Biochemist: What are we starting from?

The target, gastropod RecQ-mediated genome instability protein 2: MSTLEQPSRKLFIGEIQEIFRAKPASAIEPLCVWLQGTVIKNNNNSSEIYIDDGTGIVQVLGNDKIPNCPRVHKGQYVMVIGIVMSGSSTPVVRTFKVQDLTSCVVMETMWTLEVIDQSLTCYQ

The starting 93-residue minibinder: MKLKEVDSVEDALEYLKKNFGDAPVGSFKPFFEIKGNLKSKAKNGNSKKVIKEILKEQIKNKKSQLKKAGISEERKKRLKKGIKFLKEILEII

Folding the sequences together gives this model.
């Protein structure tokens, strides 16, 4: 399965560094990720968002460029789909979809299982 | 109803509604299918160990988030529900 033409990869934020450290720079393909977490900081009309899923913190850029740009606030639980731009100390993701999931308790509750389920499918 | 008693999609929807409130079910993979997939994969001893380690770590992370200063009552309630759910998953795998 190609990472470029597949559904986004569901990850815990803390796993992004490990994925990028394990690959040589010349072999890295764009990684499309699906992340979920709580907004802990929101700058500049949501153009820059930081989310925390308990395993790590990711910086999310480009939300202001999405048609019908969703406004998100500190404390909301959100889903972010995007491309990893940097996997080092604080991962950076350029997003093309952000969705507020605060009212969807089930989606937050199930997230751990969804990440585990997909990771076991992706391991050989 | 308890998580271990969930045997059908209808049971799963009822369990989720009673424990976590209404949700647009069509917006994520059915709960019943994921529960079954994890149980099936947990039949392999190495996979079972990995699944349990991840679940325990996530429970620890949620408990740690409960202790943070300034946490809202709504957020505490959601974290506690998440912890209870993950513990029930540990019991069935």
């Amino acid at each position: 399965m190609s990472t470029l033409e597949q559904p986004s990869r569901k990850l815990f934020i803390g796993e992004i560094q490990e994925i990028f450290r394990a690959k040589p720079a010349s072999a890295i393909e764009p990684l499309c990720v699906w992340l979920q977490g709580t907004v802990i900081k929101n700058n500049n009309n949501s153009s820059e968002i930081y989310i925390d899923d308990g395993t790590g913190i990711v910086q999310v850029l480009g939300n202001d460029k999405i048609p019908n740009c969703p406004r998100v606030h500190k404390g909301q639980y959100v889903m972010v789909i995007g491309i990893v731009m940097s996997g080092s100390s604080t991962p950076v993701v350029r997003t093309f979809k952000v969705q507020d999931l605060t009212s969807c308790v089930v989606m937050e509750t199930m997230w751990t299982l969804e990440v585990i389920d997909q990771s076991l499918t992706c391991y050989q | 109803m308890k998580l271990k008693e969930v045997d059908s999609v209808e049971d799963a929807l009822e369990y989720l509604k009673k424990n976590f409130g209404d949700a647009p079910v069509g917006s994520f993979k059915p709960f019943f299918e994921i529960k079954g997939n994890l149980k099936s994969k947990a039949k392999n001893g190495n996979s079972k160990k990995v699944i349990k380690e991840i679940l325990k770590e996530q429970i620890k992370n949620k408990k740690s988030q409960l202790k943070k200063a300034g946490i809202s009552e709504e957020r505490k309630k959601r974290l506690k529900k998440g912890i209870k759910f993950l513990k029930e998953i540990l019991e069935i795998i």

Structural biologist: A helical binder lying mainly against the target's helical stretch from Val105 to Leu120. Binder Phe20, Phe31, Ile34 and Phe85 cover nonpolar surface there, while Arg75 and Arg78 form salt bridges with target Glu108. All structures and binding outcomes here are computed predictions, not measurements.

Biochemist: In round one, is the binder with p.Leu55Ile and p.Phe85Glu predicted to bind worse than the start?

Structural biologist: Yes, far worse. Binder Leu55 rests on target Ile116, and Phe85 on target Thr109, Met110 and Leu113. The variant has no reliable placement. Burying a charge on that greasy patch is probably costly, though the branching change at 55 may contribute.

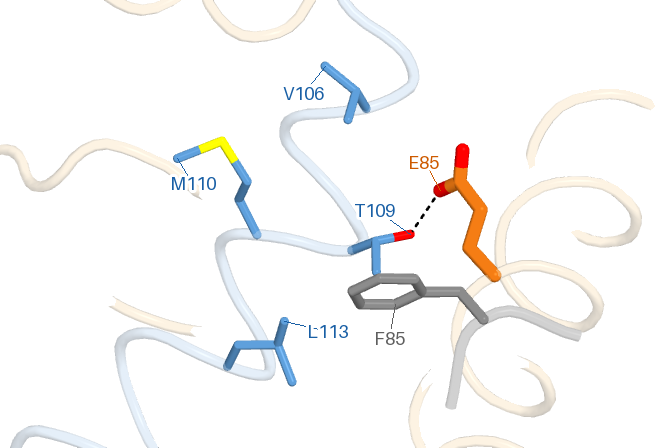
p.Phe85Glu near target Thr109, Met110 and Leu113, with the old side chain gray, the new one orange and target residues blue. These views use one predicted model apiece and draw its polar contacts as dashes; the text follows the consensus of the predictions, so the two can differ.

Biochemist: Do p.Lys41Met and p.Asn61Leu raise predicted binding?

Structural biologist: They do, and this becomes the best design so far. Met41 keeps the lysine's contact with target Leu120, without the charge. Leu61 touches target Gly54, as asparagine did, and adds target Thr55. Binder Gln58 also gains a hydrogen bond to target Thr112. Nonpolar side chains seem to suit these edges, but either substitution could be responsible.

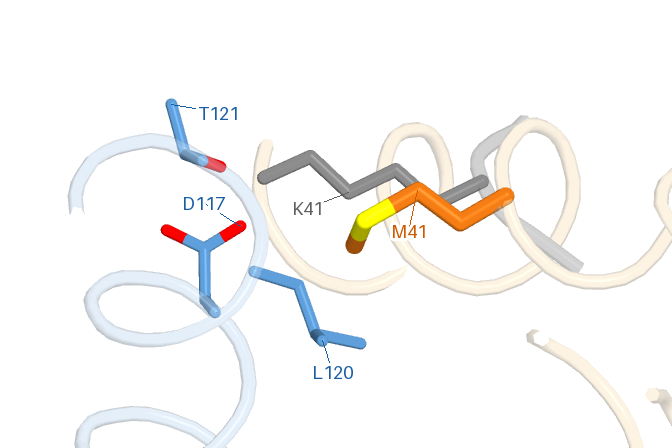
p.Lys41Met beside target Asp117, Leu120 and Thr121.

Biochemist: Building on that, tell me what p.Leu79Tyr and p.Leu86Val do to modelled affinity.

Structural biologist: They lower it sharply, leaving no dependable bound arrangement. Binder Leu86 lies against target Thr112, which a shorter valine may not reach. Leu79 has no stable target contact, so a bulky tyrosine might instead disturb the binder's own packing.

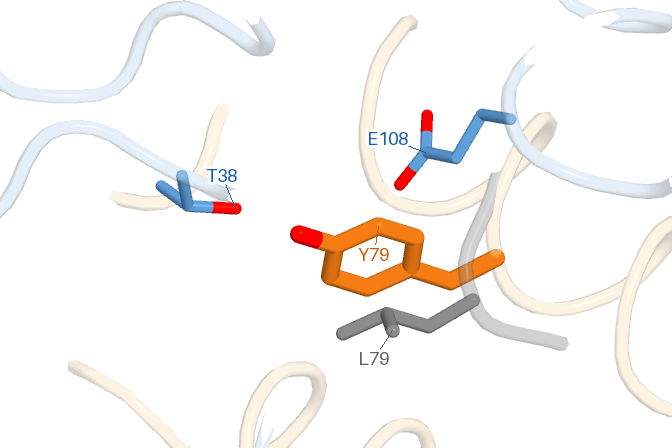
p.Leu79Tyr with target Thr38 and Glu108.

Biochemist: What's the predicted effect of p.Phe31Ser and p.Arg78Met?

Structural biologist: Negative, and strongly so. Binder Phe31 covers target Met110. Arg78 touches target Thr102 and Val105, hydrogen-bonds to the Thr102 backbone and pairs with Glu108. Serine offers little nonpolar surface and methionine cannot make those polar bonds, which may be why no convincing complex emerges.

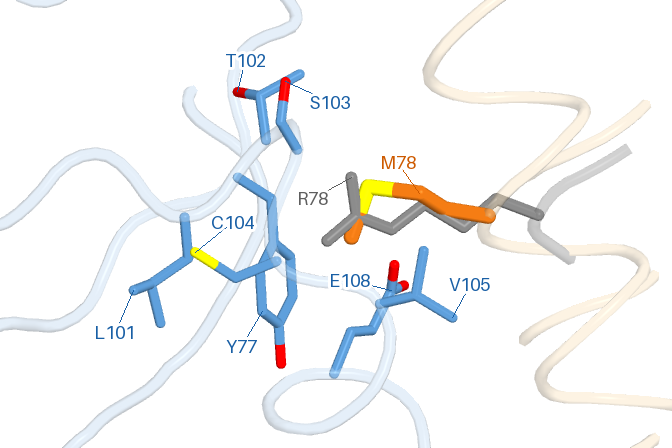
p.Arg78Met near target Thr102, Val105 and Glu108.

Biochemist: Is the variant with p.Phe20Pro and p.Phe28Asp expected to bind worse than the best design so far?

Structural biologist: Yes, much worse. Pro20 loses the ring's hold on target Val105 and Thr109, and proline may disrupt the first helix. Position 28 has no steady target contact either way. The binder shifts: its Leu16 and Ala23 leave target Val106, while its Ala12 arrives there and its Leu3 meets target Cys104.

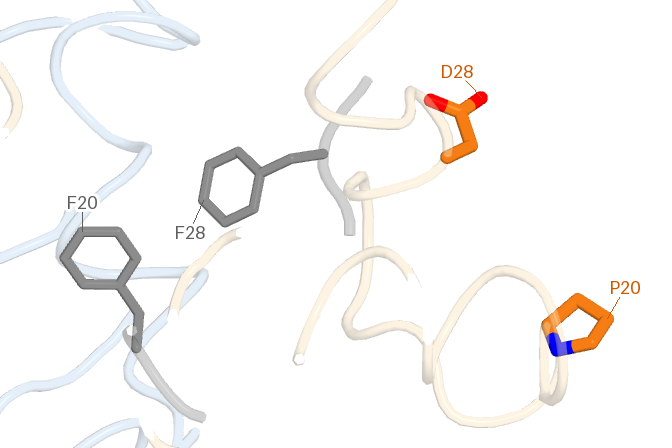
p.Phe20Pro and p.Phe28Asp, with the old binder laid onto the new pose and no target residue close enough to draw.

Biochemist: Say whether p.Ile34Phe with p.Met41Leu raises predicted binding.

Structural biologist: It doesn't; it lowers it greatly. Phe34 keeps target Met110, Leu113 and Asp117 but loses Glu114, and Leu41 touches target Thr121 instead of Leu120. Binder Asn37 loses its hydrogen bond to target Asp117, and binder Leu38 comes off target Leu113. Both replacements are nonpolar, so shape is the likely problem along this second helix.

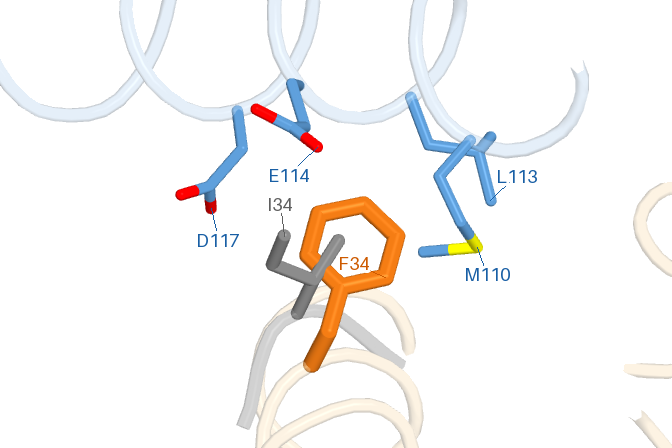
p.Ile34Phe among target Met110, Leu113, Glu114 and Asp117.

Biochemist: What do p.Phe20Leu and p.Gln58Met do to computed affinity?

Structural biologist: They cut it heavily, and the binder finds no clear position. Leucine offers less surface than Phe20 for target Val105 and Thr109. Binder Gln58 sits against target Phe12 and Thr112, and methionine cannot reproduce its hydrogen bond to Thr112. Either loss could matter.

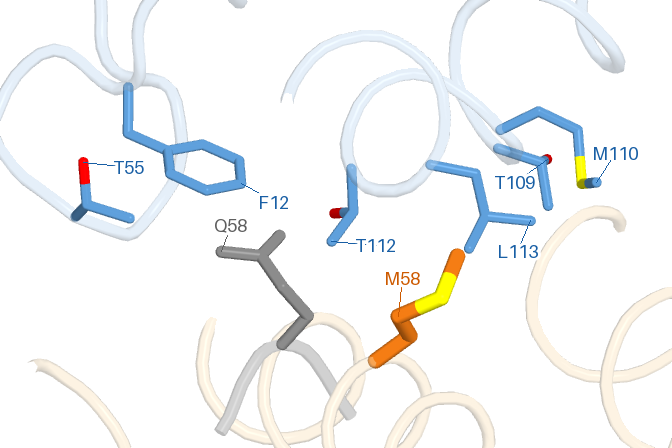
p.Gln58Met near target Phe12, Thr55 and Thr112.

Biochemist: And the predicted effect of p.Lys68Tyr with p.Phe85His?

Structural biologist: Strongly negative, with no trustworthy pose. Tyrosine cannot replace the salt bridge from binder Lys68 to target Asp52. Histidine keeps a ring at 85, but a smaller, more polar one, probably a poorer cover for target Thr109 and Leu113.

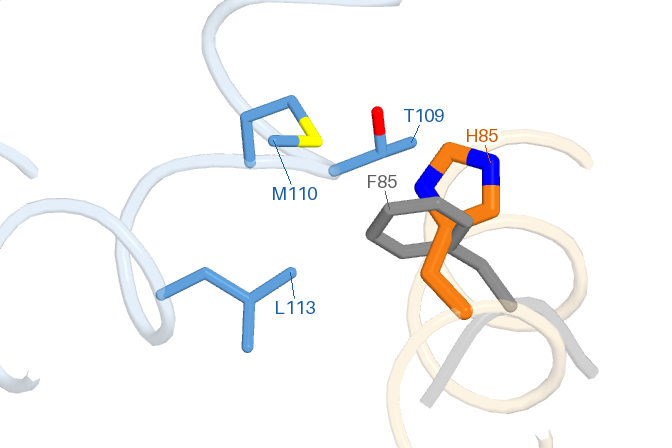
p.Phe85His beside target Thr109, Met110 and Leu113.

Biochemist: Are p.Ser47Lys and p.Ile54Thr together worse for predicted binding?

Structural biologist: No, they are better, and both carry forward. Lys47 grazes target Leu120 and Gln124, where serine made no steady contact. Binder Thr54 keeps isoleucine's contacts with target Phe12 and Ile116, so a smaller, partly polar residue is tolerated there. Binder Leu16 leaves target Val106, however, and the contacts don't clearly explain the gain.

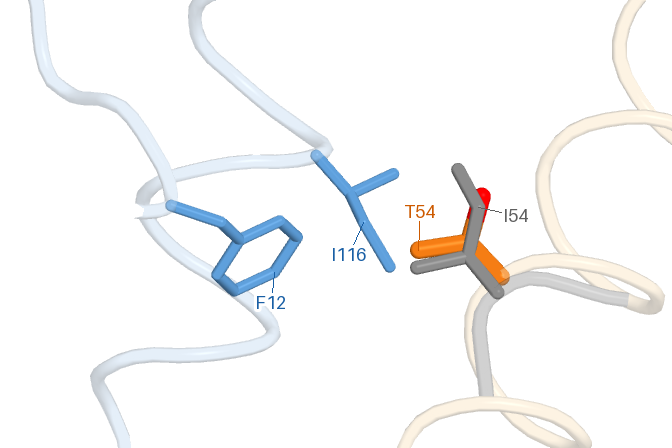
p.Ile54Thr next to target Phe12 and Ile116.

Biochemist: On that design, do p.Glu53Ser and p.Gln58Met raise modelled binding?

Structural biologist: They don't; it falls steeply. Position 53 has no steady target contact before or after. The binder docks differently, with Met58 against target Glu114 and Asp117 instead of Phe12 and Thr112. Both Met58 variants fare badly, suggesting that glutamine's hydrogen bond helps set the orientation, though neither isolates it.

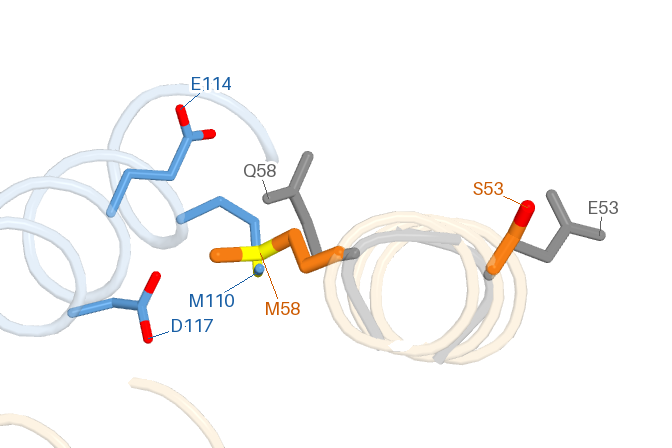
p.Gln58Met and p.Glu53Ser with target Met110, Glu114 and Asp117, the old binder laid onto the new pose.

Biochemist: Tell me what p.Phe31Val and p.Asn37Lys do to predicted affinity.

Structural biologist: They lower it. Val31 only brushes target Met110, which the ring covered. Lys37 trades asparagine's hydrogen bond to target Asp117 for a salt bridge, and binder Gln58 loses its bond to target Thr112. The new charge pair apparently doesn't make up for those losses.

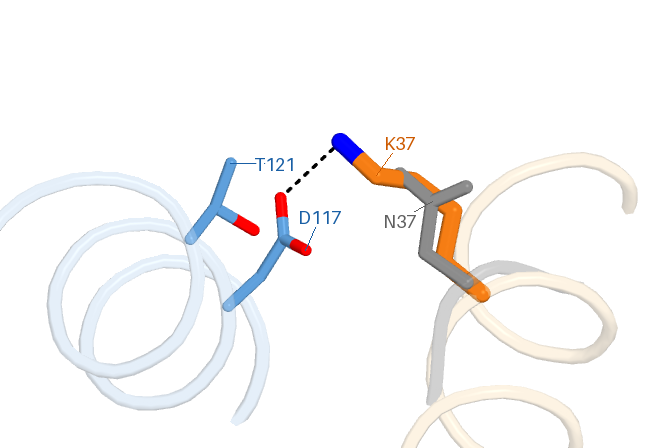
p.Asn37Lys near target Asp117 and Thr121.

Biochemist: What's the computed effect of p.Leu38Phe and p.Arg78Glu?

Structural biologist: Negative. Binder Phe38 adds target Ile116 to leucine's contacts with Leu113 and Asp117. Glu78 still touches target Val105, but loses the Thr102 backbone bond and puts a negative charge beside Glu108. That repulsion and the lost bonds plausibly outweigh the extra packing.

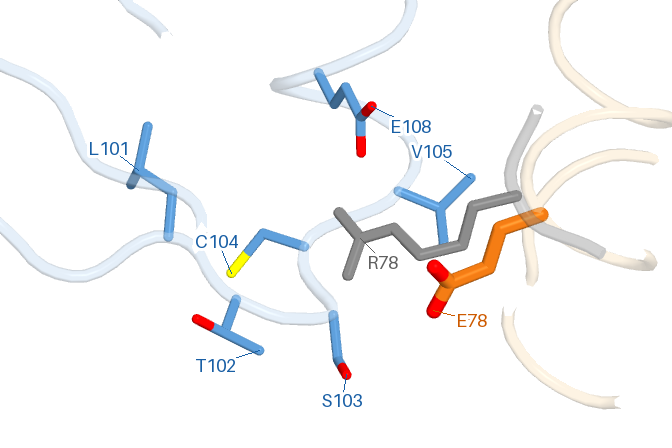
p.Arg78Glu near target Thr102, Val105 and Glu108.

Biochemist: Is the variant with p.Pro24Ala and p.Phe85Ala predicted to bind worse than the best design so far?

Structural biologist: Yes, it is worse. Binder Pro24 skims target Cys104, whereas Ala24 settles on target Val106 as binder Ala23 leaves it. Ala85 scarcely reaches target Thr109 and loses Met110 and Leu113. Binder Leu86 picks up target Thr109, but probably cannot replace the ring.

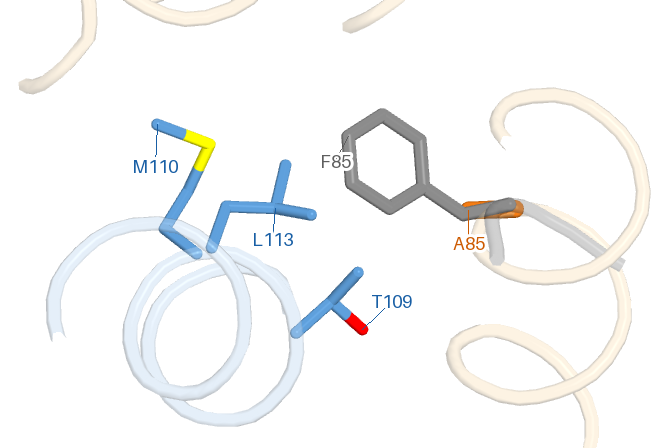
p.Phe85Ala with target Thr109, Met110 and Leu113.

Biochemist: Say whether p.Phe31Leu with p.Ile34Leu raises expected binding.

Structural biologist: It doesn't; predicted binding is about flat, and neither is kept. Leu31 still covers target Met110, so nonpolar bulk may matter more there than aromaticity. Leu34 loses target Leu113 but retains Met110, Glu114 and Asp117. Elsewhere, binder Phe28 gains a contact with target Trp34.

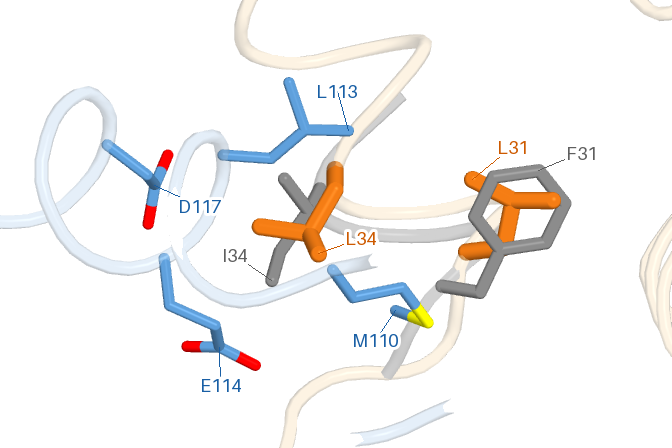
p.Ile34Leu and p.Phe31Leu near target Met110, Leu113, Glu114 and Asp117.

Biochemist: What do p.Phe28Tyr and p.Pro30Ser do to modelled affinity?

Structural biologist: They raise it, giving a new best design so far. Neither position steadily touches the target, before or after. Binder Leu16 and Phe20 gain target Val106, while Phe85 loses target Met110. The effect looks indirect: removing proline may relax the second helix, but the contacts don't establish that.

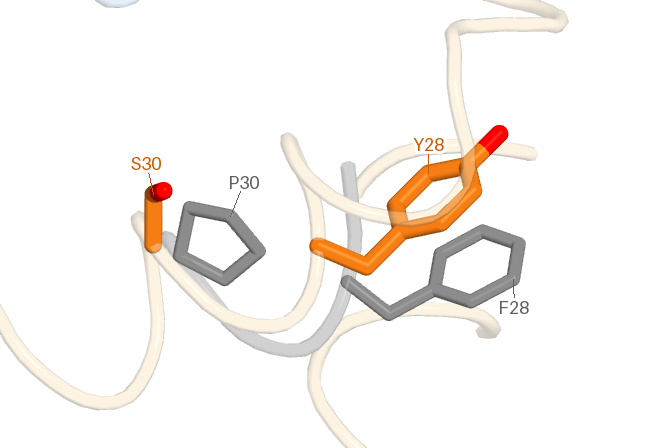
p.Pro30Ser and p.Phe28Tyr, with no target residue close enough to draw.

Biochemist: From there, what's the predicted effect of p.Phe31Asn and p.Arg78Ser?

Structural biologist: Negative, by a wide margin. Asn31 keeps target Met110 but loses Leu113. Ser78 makes a hydrogen bond to target Glu108 in place of the salt bridge and loses the Thr102 backbone. The binder shifts, suggesting that these short polar residues cannot hold it as before. The Glu78 variant suffered less, so lost charge at 78 is unlikely to be the whole explanation.

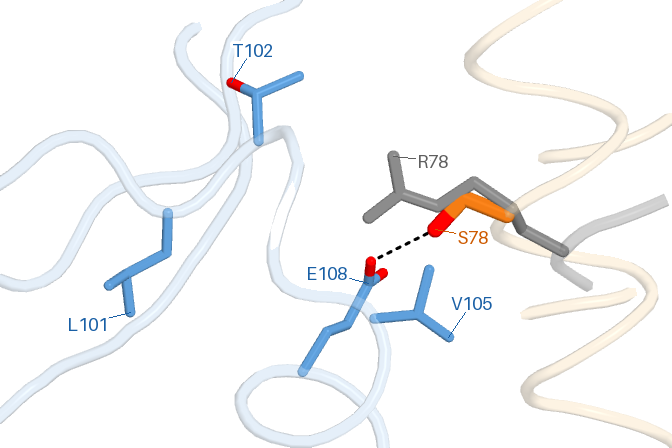
p.Arg78Ser near target Thr102, Val105 and Glu108.

Biochemist: Is the p.Thr54Val and p.Phe85Gln variant predicted to bind worse?

Structural biologist: Yes, far worse. Binder Val54 keeps target Ile116 but loses Phe12. Gln85 makes only glancing contact with target Thr109, Met110 and Leu113, and binder Arg78 loses its bond to the target backbone. Every variant replacing Phe85 falls back, the polar ones furthest, which points to that ring, although each carries a second substitution.

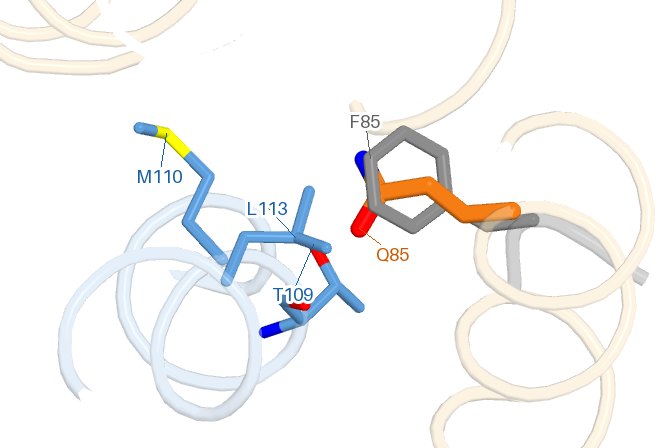
p.Phe85Gln beside target Thr109, Met110 and Leu113.

Biochemist: Which design comes out best overall?

Structural biologist: The one combining p.Phe28Tyr, p.Pro30Ser, p.Lys41Met, p.Ser47Lys, p.Ile54Thr and p.Asn61Leu. It is predicted to bind far better than the start, with a confidently modelled interface.

Its sequence: MKLKEVDSVEDALEYLKKNFGDAPVGSYKSFFEIKGNLKSMAKNGNKKKVIKETLKEQIKLKKSQLKKAGISEERKKRLKKGIKFLKEILEII

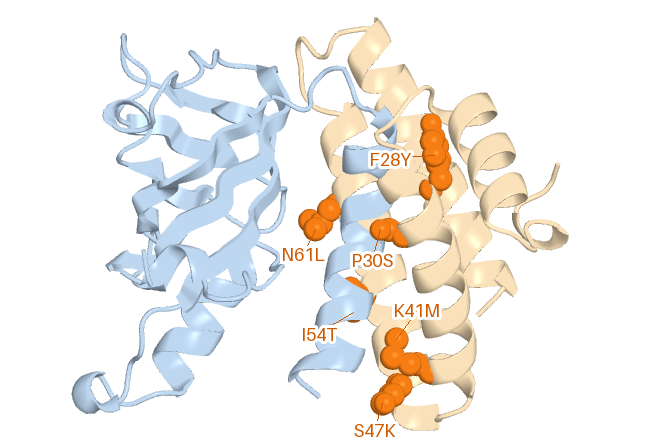
The whole final complex, target pale blue and binder pale orange, with side chains that differ from the start as orange spheres.

Biochemist: So what does this target want from a binder?

Structural biologist: The predictions favor large nonpolar side chains along its helical stretch: binder Phe20 over target Val105, Val106 and Thr109, Phe85 over Thr109 and Leu113, and phenylalanine or leucine at 31 over Met110. Isoleucine or leucine suits binder position 34, and leucines at 55 and 86 cover target Ile116 and Thr112. At the edges, they favor binder Met41 on target Leu120, Thr54 on target Phe12 and Ile116, and Leu61 on target Gly54.

They also favor keeping the polar anchors: binder Arg78 to target Glu108 and the Thr102 backbone, Gln58 to target Thr112, and Asn37 to target Asp117. Since substitutions come in pairs, each preference is an inference. On that basis, avoid small or polar residues at binder positions 31 and 85, proline or leucine at 20, phenylalanine at 34, methionine at 58, and giving up the arginine at 78.